The target is Peptidase E, or possibly one domain of it. Its site combines a largely hydrophobic N-terminal helical stretch, the face of several strands, and nearby loops and turns carrying charged residues.

Target sequence: MKLKKLYFLFIIIPLLAFTTHKYYLSLTQIKFKEESKAVQIIINVFMDDIEIALNKDYDIDLQLATKKELKNNDVYFKRYLKTKLQFKINTSKKEFTYIGKEYDGDLVYFYLEIEDITEVNSIEITNKILLTHFPKQENLIKTEVHNKNKSVLLSKDDYREKLTYQ

The starting design is a three-helix minibinder of 63 residues: MTRAEKRAVFSALIGALLALKKNKSKLSDGEVDKIVSDVLKTADKNGVYENMANAADALIYDQ

The predicted pose of the binder on its target:
């Protein structure tokens, strides 16, 4: 089969179809840092989407990445993430620490950590970020444990998954 | 490029990756890698490389 014909079918045709649709995607990267005895969690979301969600949930006006940005706004992001996320490691619910956030163009990155983790045999992820405001939201989860990479795509009707590692 | 324009490019490229995911069993590893490479080159040109690279890993290569 010619790669040119295949390229058209898989690249060009979907591009034409998707140019009229806004895609709602976040990415959560979870890595077991064995040397640090911690699970590192890095989440990125579209700035416009998370701004809309928090403004509505908390009746505020964030104005992110502008001169009028609401000061001390980490309290709202921390509260929101604590409400929307749950992690179980080895079937035990674990609390995460909110380290902070960073802006990069059209994205907001959140840095979270779960401390005092000496081994990971399973991770159960609940991720409800943006699901109440955007029914088409998908939350992509990417994990790395002991050089094993596992991923799952979560959504409104399927927002929890358990991943196992040997 | 505006945030809205970056978002539109990202959305189109995610659609391409999802189409590839659905059909990759009909393709060789080399054909899959070539398509992903072209998606990532387009993402880089439009300032959305890092997020797209992570999405490609998760959708196409991780499991």
């Amino acid at each position: 089969m010619k790669l040119k014909k295949l390229y058209f079918l898989f690249i060009i045709i979907p591009l034409l179809a998707f140019t009229t649709h806004k895609y709602y995607l976040s990415l959560t990267q979870i890595k077991f840092k064995e040397e640090s005895k911690a699970v590192q969690i890095i989440i990125n979301v579209f700035m416009d989407d998370i701004e809309i969600a928090l403004n509505k949930d908390y009746d505020i006006d964030l104005q992110l990445a502008t001169k009028k940005e609401l000061k001390n706004n980490d309290v709202y992001f921390k509260r929101y993430l604590k409400t929307k996320l749950q992690f179980k490691i080895n079937t035990s619910k674990k609390e995460f620490t909110y380290i902070g956030k960073e802006y990069d163009g059209d994205l907001v990155y959140f840095y979270l950590e779960i401390e005092d983790i000496t081994e990971v045999n399973s991770i159960e992820i609940t991720n409800k970020i943006l699901l109440t405001h955007f029914p088409k939201q998908e939350n992509l989860i990417k994990t790395e444990v002991h050089n094993k990479n596992k991923s799952v795509l979560l959504s409104k009707d399927d927002y929890r998954e358990k991943l196992t590692y040997q | 490029m505006t945030r809205a324009e970056k978002r539109a490019v990202f959305s189109a490229l995610i659609g391409a990756l999802l189409a590839l995911k659905k059909n990759k069993s009909k393709l060789s590893d080399g054909e899959v890698d070539k398509i992903v490479s072209d998606v990532l080159k387009t993402a880089d040109k439009n300032g959305v490389y890092e997020n797209m690279a992570n999405a490609a890993d998760a959708l196409i290569y991780d499991q």

Nothing here has been measured: every structure and every effect on binding is a model's prediction.

At the start, binder helix 1 lies along target Y23, L25 and F46 and forms salt bridges with D48 and D49. Helix 2 meets the target's N-terminal stretch, while helix 3 and the tail reach target L140, K142 and S151. Each variant is made from, and compared with, the best design so far, called the parent.

The first variant, A58Q, replaces a helix 3 alanine that rests against target L140 and K142. With A58Q in place, the binder is predicted to fall far short of the parent. No reliable pose emerges, so the glutamine's contacts are unknown. The space that holds a methyl group is probably too tight for a longer, polar side chain.

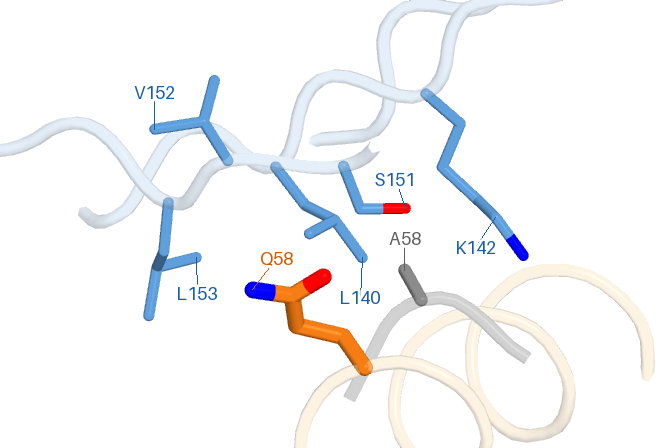
A58Q beside target L140, K142 and S151, with the old side chain in gray, the new one in orange and target residues in blue. Here and below, any dashes link polar atoms that lie close in one sampled model; a bond that most other predictions lack is treated as absent in the text.

D57Y changes the neighboring aspartate, which lies against target K142. If the binder takes on this swap, its predicted engagement with the target is severely impaired. The complex cannot be modelled with confidence. The ring's bulk or the loss of negative charge near the lysine could be responsible, and this variant alone cannot separate them.

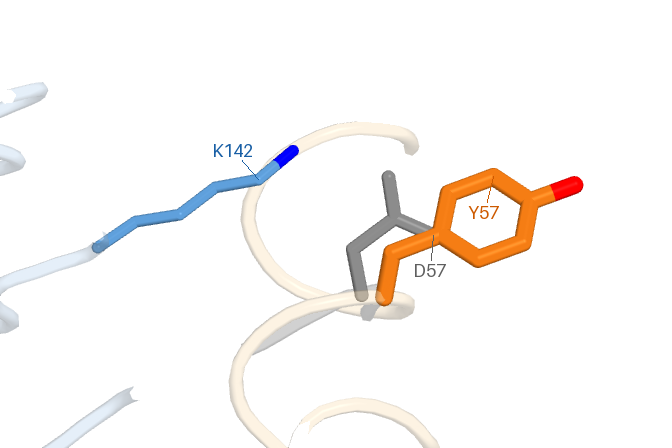
D57Y next to target K142.

K6R/L18M makes two swaps in helix 1, where K6 only grazes target D106 and L18 leans on target Y23. The prediction is a large improvement on the parent, and both swaps are carried forward. R6 forms a salt bridge with target D106, M18 keeps the contact with Y23, and binder E50 no longer sits close to the like-charged target D104. Arginine's broad, charged tip plausibly suits this acidic loop, but neither swap is tried alone, so the credit belongs to the pair.

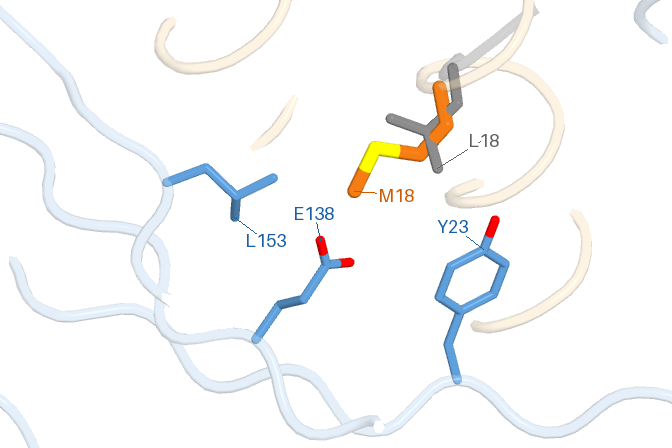
L18M among target Y23, E138 and L153.

D62Q alters the tail aspartate, which forms a salt bridge with target K142, hydrogen bonds to S151 and touches N149. With D62Q in place, the binder is expected to underperform the parent. Glutamine still touches target K142 and N149, but the salt bridge and hydrogen bond are gone. Binder N54 also shifts its hydrogen bond from target Q29 to K142. A neutral amide seems a poor substitute for the carboxylate here.

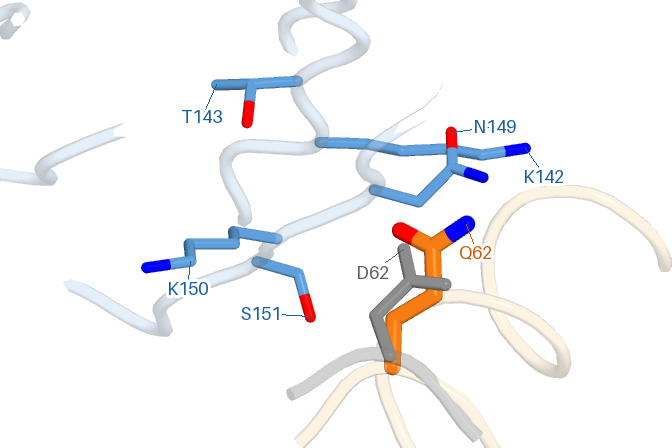
D62Q with target K142, N149 and S151.

A55I enlarges a helix 3 alanine that only just reaches target L140. If the binder takes on A55I, its modelled engagement is greatly enhanced, and this variant becomes the parent. Isoleucine nestles against both target L25 and L140, probably filling a hydrophobic gap over the strands. Other contacts shift too: binder F10 leaves target L25 for D106 and L107, binder N54 settles against target Q29, and binder N23 and D38 lose touch with the target's N-terminal stretch.

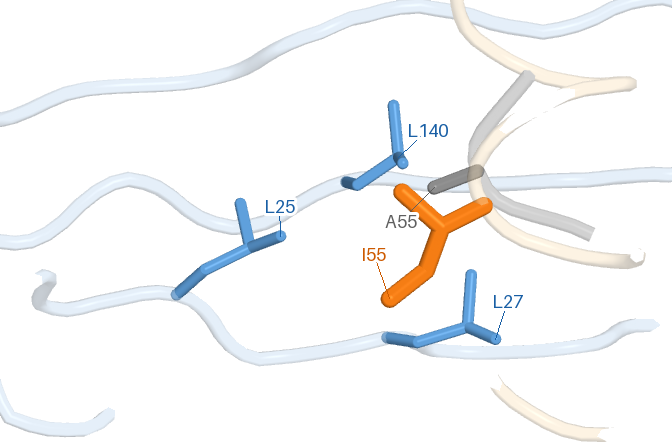
A55I with target L25, L27 and L140.

E31D shortens a helix 2 glutamate that has no lasting target contact in the parent. The computed result is essentially no change, and the swap is not kept. Aspartate just brushes target L3, suggesting that side-chain length matters little at this edge.

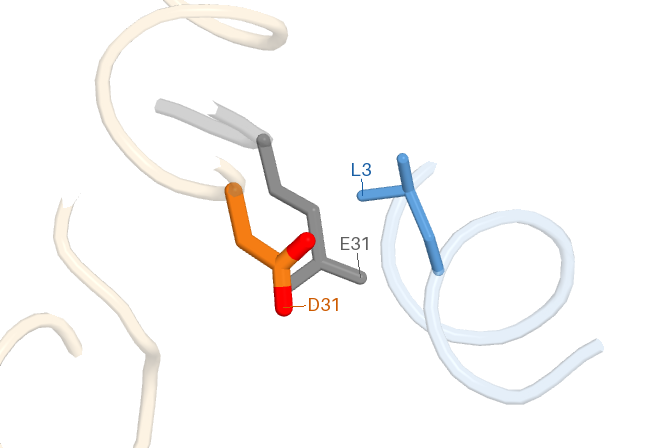
E31D near target L3.

D62L returns to the tail aspartate, which pairs with target K142, hydrogen bonds to S151 and lies against N149 and K150. With D62L in place, the binder is predicted to do far worse than the parent. It has no dependable pose to inspect. Leucine can make neither polar bond, and together with D62Q this points to a need for the carboxylate.

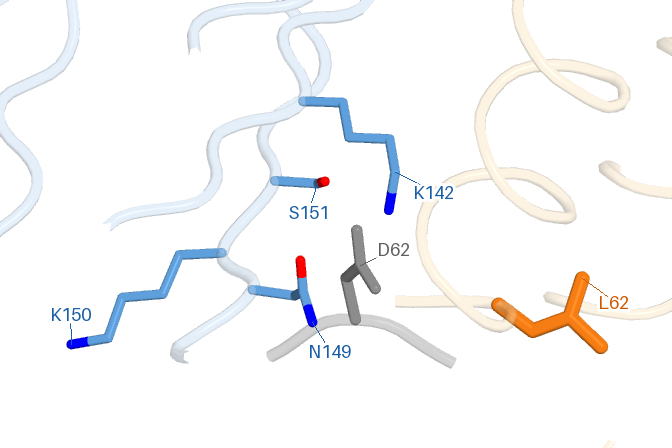
D62L laid onto the parent's pose, with target K142, N149, K150 and S151.

A8G/N54K changes a helix 1 alanine with no consistent target partner and a helix 3 asparagine that hydrogen bonds to target Q29. If the binder takes on both, its engagement is expected to be preserved, and the parent stays. Glycine gains no contact, while lysine keeps the bond and packing with Q29. Either donor may serve at position 54, though the two swaps could mask each other's effects.

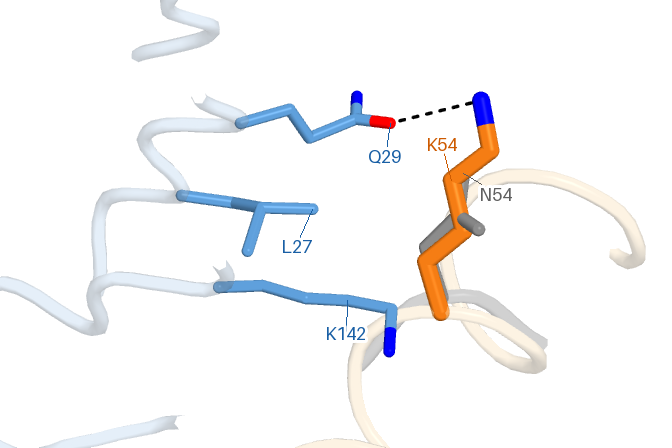
N54K with target L27, Q29 and K142.

D38S removes a negative charge from helix 2, at a position with no stable hold on the target in this parent. The prediction is about level with the parent, which is retained. Serine finds no partner either, so there is apparently little to gain or lose.

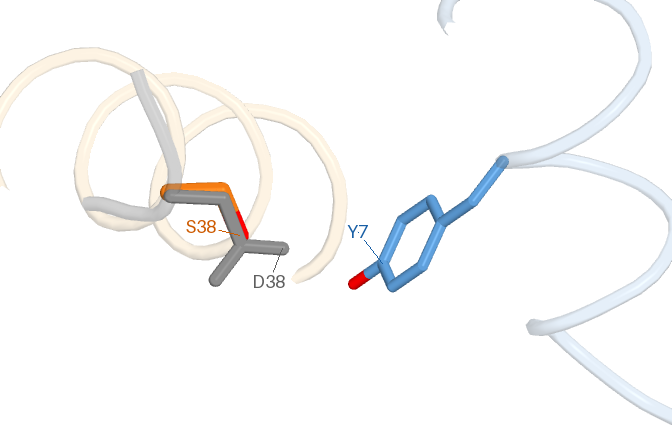
D38S near target Y7.

N23D adds a negative charge late in helix 1, where the asparagine currently makes no regular target contact. With N23D in place, the modelled binder appears to match the parent, and the swap is dropped. Aspartate is equally unengaged, which probably explains why the charge is tolerated.

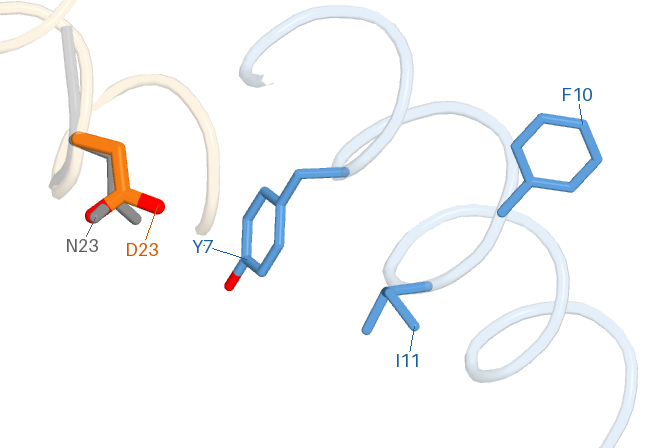
N23D near target Y7, F10 and I11.

A16R puts a long, charged side chain in place of a helix 1 alanine that lacks a persistent target contact. If the binder takes on A16R, its predicted engagement is badly impaired. No trustworthy pose results, and the contacts do not explain the loss. Arginine might disturb the packing of the binder's own helices or crowd the nearby target helix.

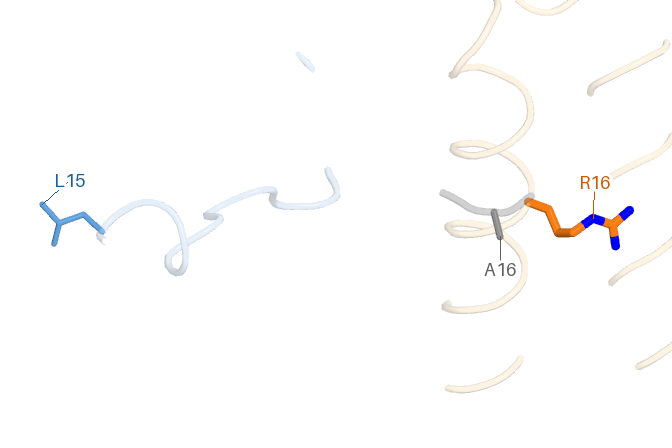
A16R near target L15.

F10K/A58H changes two contact residues: binder F10 sits against target F46, D106 and L107, and A58 against target L140 and K142. The computed outcome is a large regression from the parent. The binder cannot be placed with confidence, and neither swap can be blamed alone. Crowding at position 58 would agree with A58Q, while lysine may lose packing that the ring provides at position 10.

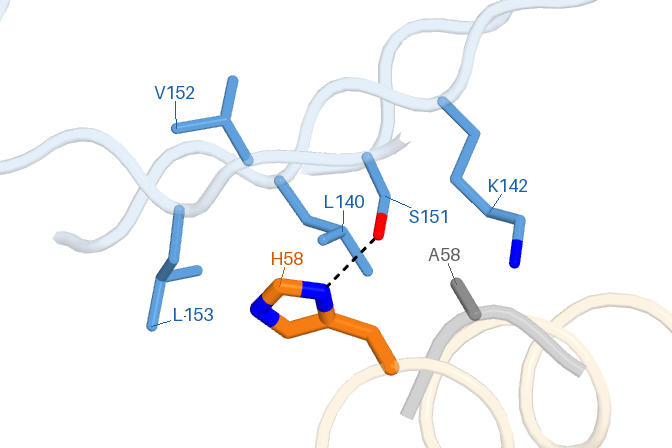
A58H with target L140, K142 and S151.

F10H changes only that binder phenylalanine, with its contacts to target F46, D106 and L107. With F10H in place, the binder is predicted to outbind the parent, and the swap is carried forward. Histidine stays against target F46 and L107 and adds a hydrogen bond to D106. Elsewhere, binder R6 gains contact with target G105, the backbone of binder R7 hydrogen bonds to target D106, and binder D38 hydrogen bonds to target Y7. A polar ring likely suits this boundary between hydrophobic residues and an acidic loop.

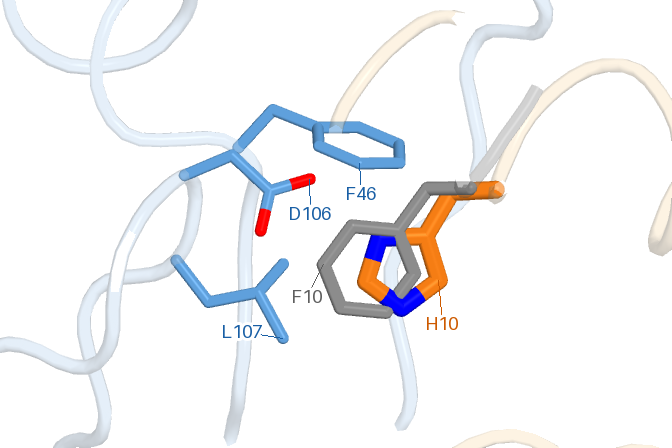
F10H with target F46, D106 and L107.

A19E lengthens a helix 1 alanine that lightly touches the target's F10. If the binder takes on A19E, its modelled engagement is preserved, and the parent stands. Glutamate rests more fully on that target ring, but a charged group presumably gains little from a nonpolar surface.

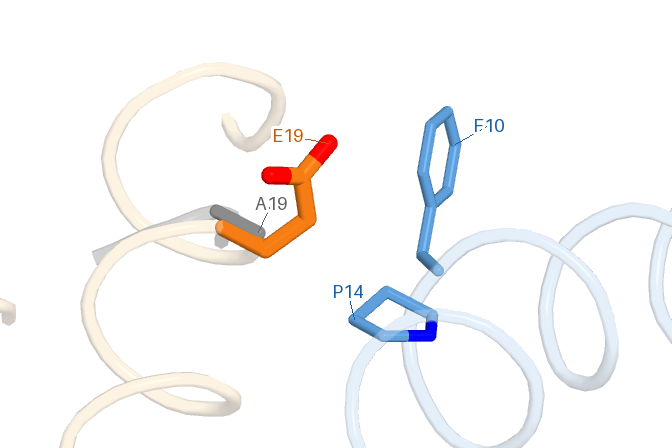
A19E beside target F10 and P14.

D57N neutralizes the helix 3 aspartate, which now only skims target K142. The prediction shows no real change from the parent, so the swap is left out. Asparagine makes the same faint contact, and the hydrogen bond from binder D38 to target Y7 is lost. The charge seems dispensable here, making bulk the likelier problem with D57Y, although that variant has a different parent.

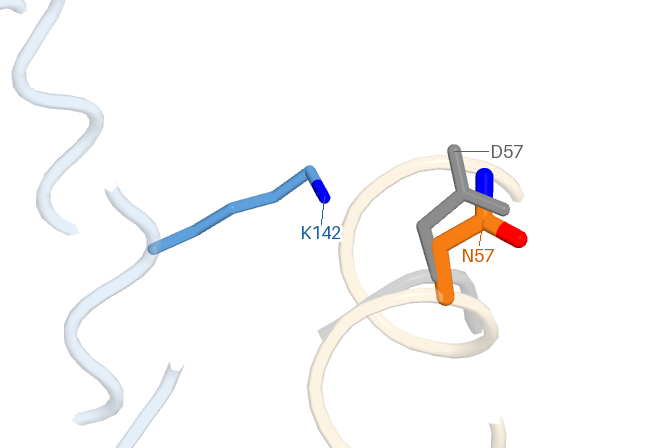
D57N next to target K142.

D38W places a large ring where the helix 2 aspartate now touches and hydrogen bonds to target Y7. With D38W in place, the binder is expected to match the parent, which is kept. Tryptophan gives up Y7 and lies on target L16 instead. The contacts may offset each other, but alongside D38S the simpler inference is that this position contributes little.

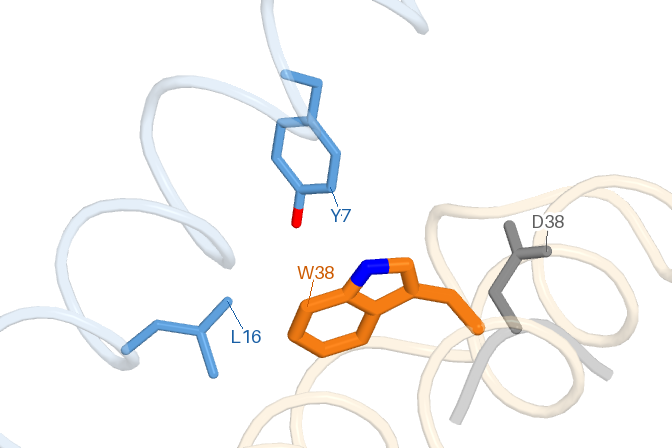
D38W with target Y7 and L16.

The best design overall is K6R/F10H/L18M/A55I. It is predicted to bind far better than the start, and its interface is modelled with confidence.

Final sequence: MTRAERRAVHSALIGALMALKKNKSKLSDGEVDKIVSDVLKTADKNGVYENMANIADALIYDQ

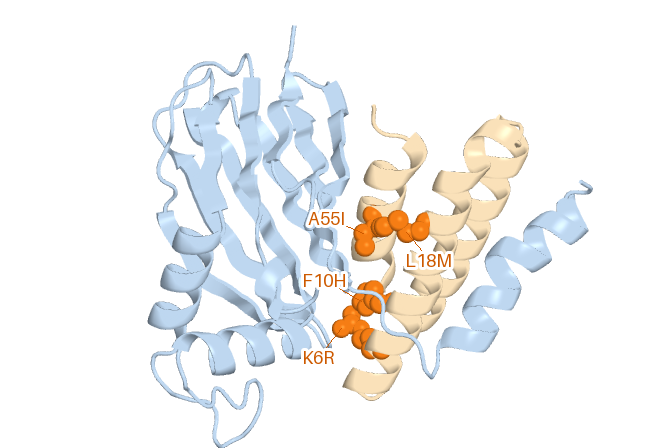
The final complex, with the target in pale blue, the binder in pale orange and the side chains that differ from the start as orange spheres.

The predictions favor a binder that meets the target's acidic patch with positive charge and hydrogen bonds. In helix 1, R3 and R7 pair with target D48 and D49, though neither is varied. Arginine at position 6, bridging to target D104 and D106, is favored jointly with methionine at 18, against target Y23 and L153. At position 10, the preference is for histidine, which both packs against target F46 and L107 and bonds to D106.

Over the strands, the predictions favor a branched hydrophobic side chain at binder position 55 against target L25 and L140, a small alanine at 58, and aspartate at 62 for target K142 and S151. They disfavor larger polar residues at 58, tyrosine at 57, arginine at 16 and loss of the carboxylate at 62. The swaps tried at binder positions 19, 23, 31 and 38, and at 8 and 54 together, leave predicted binding about where it is.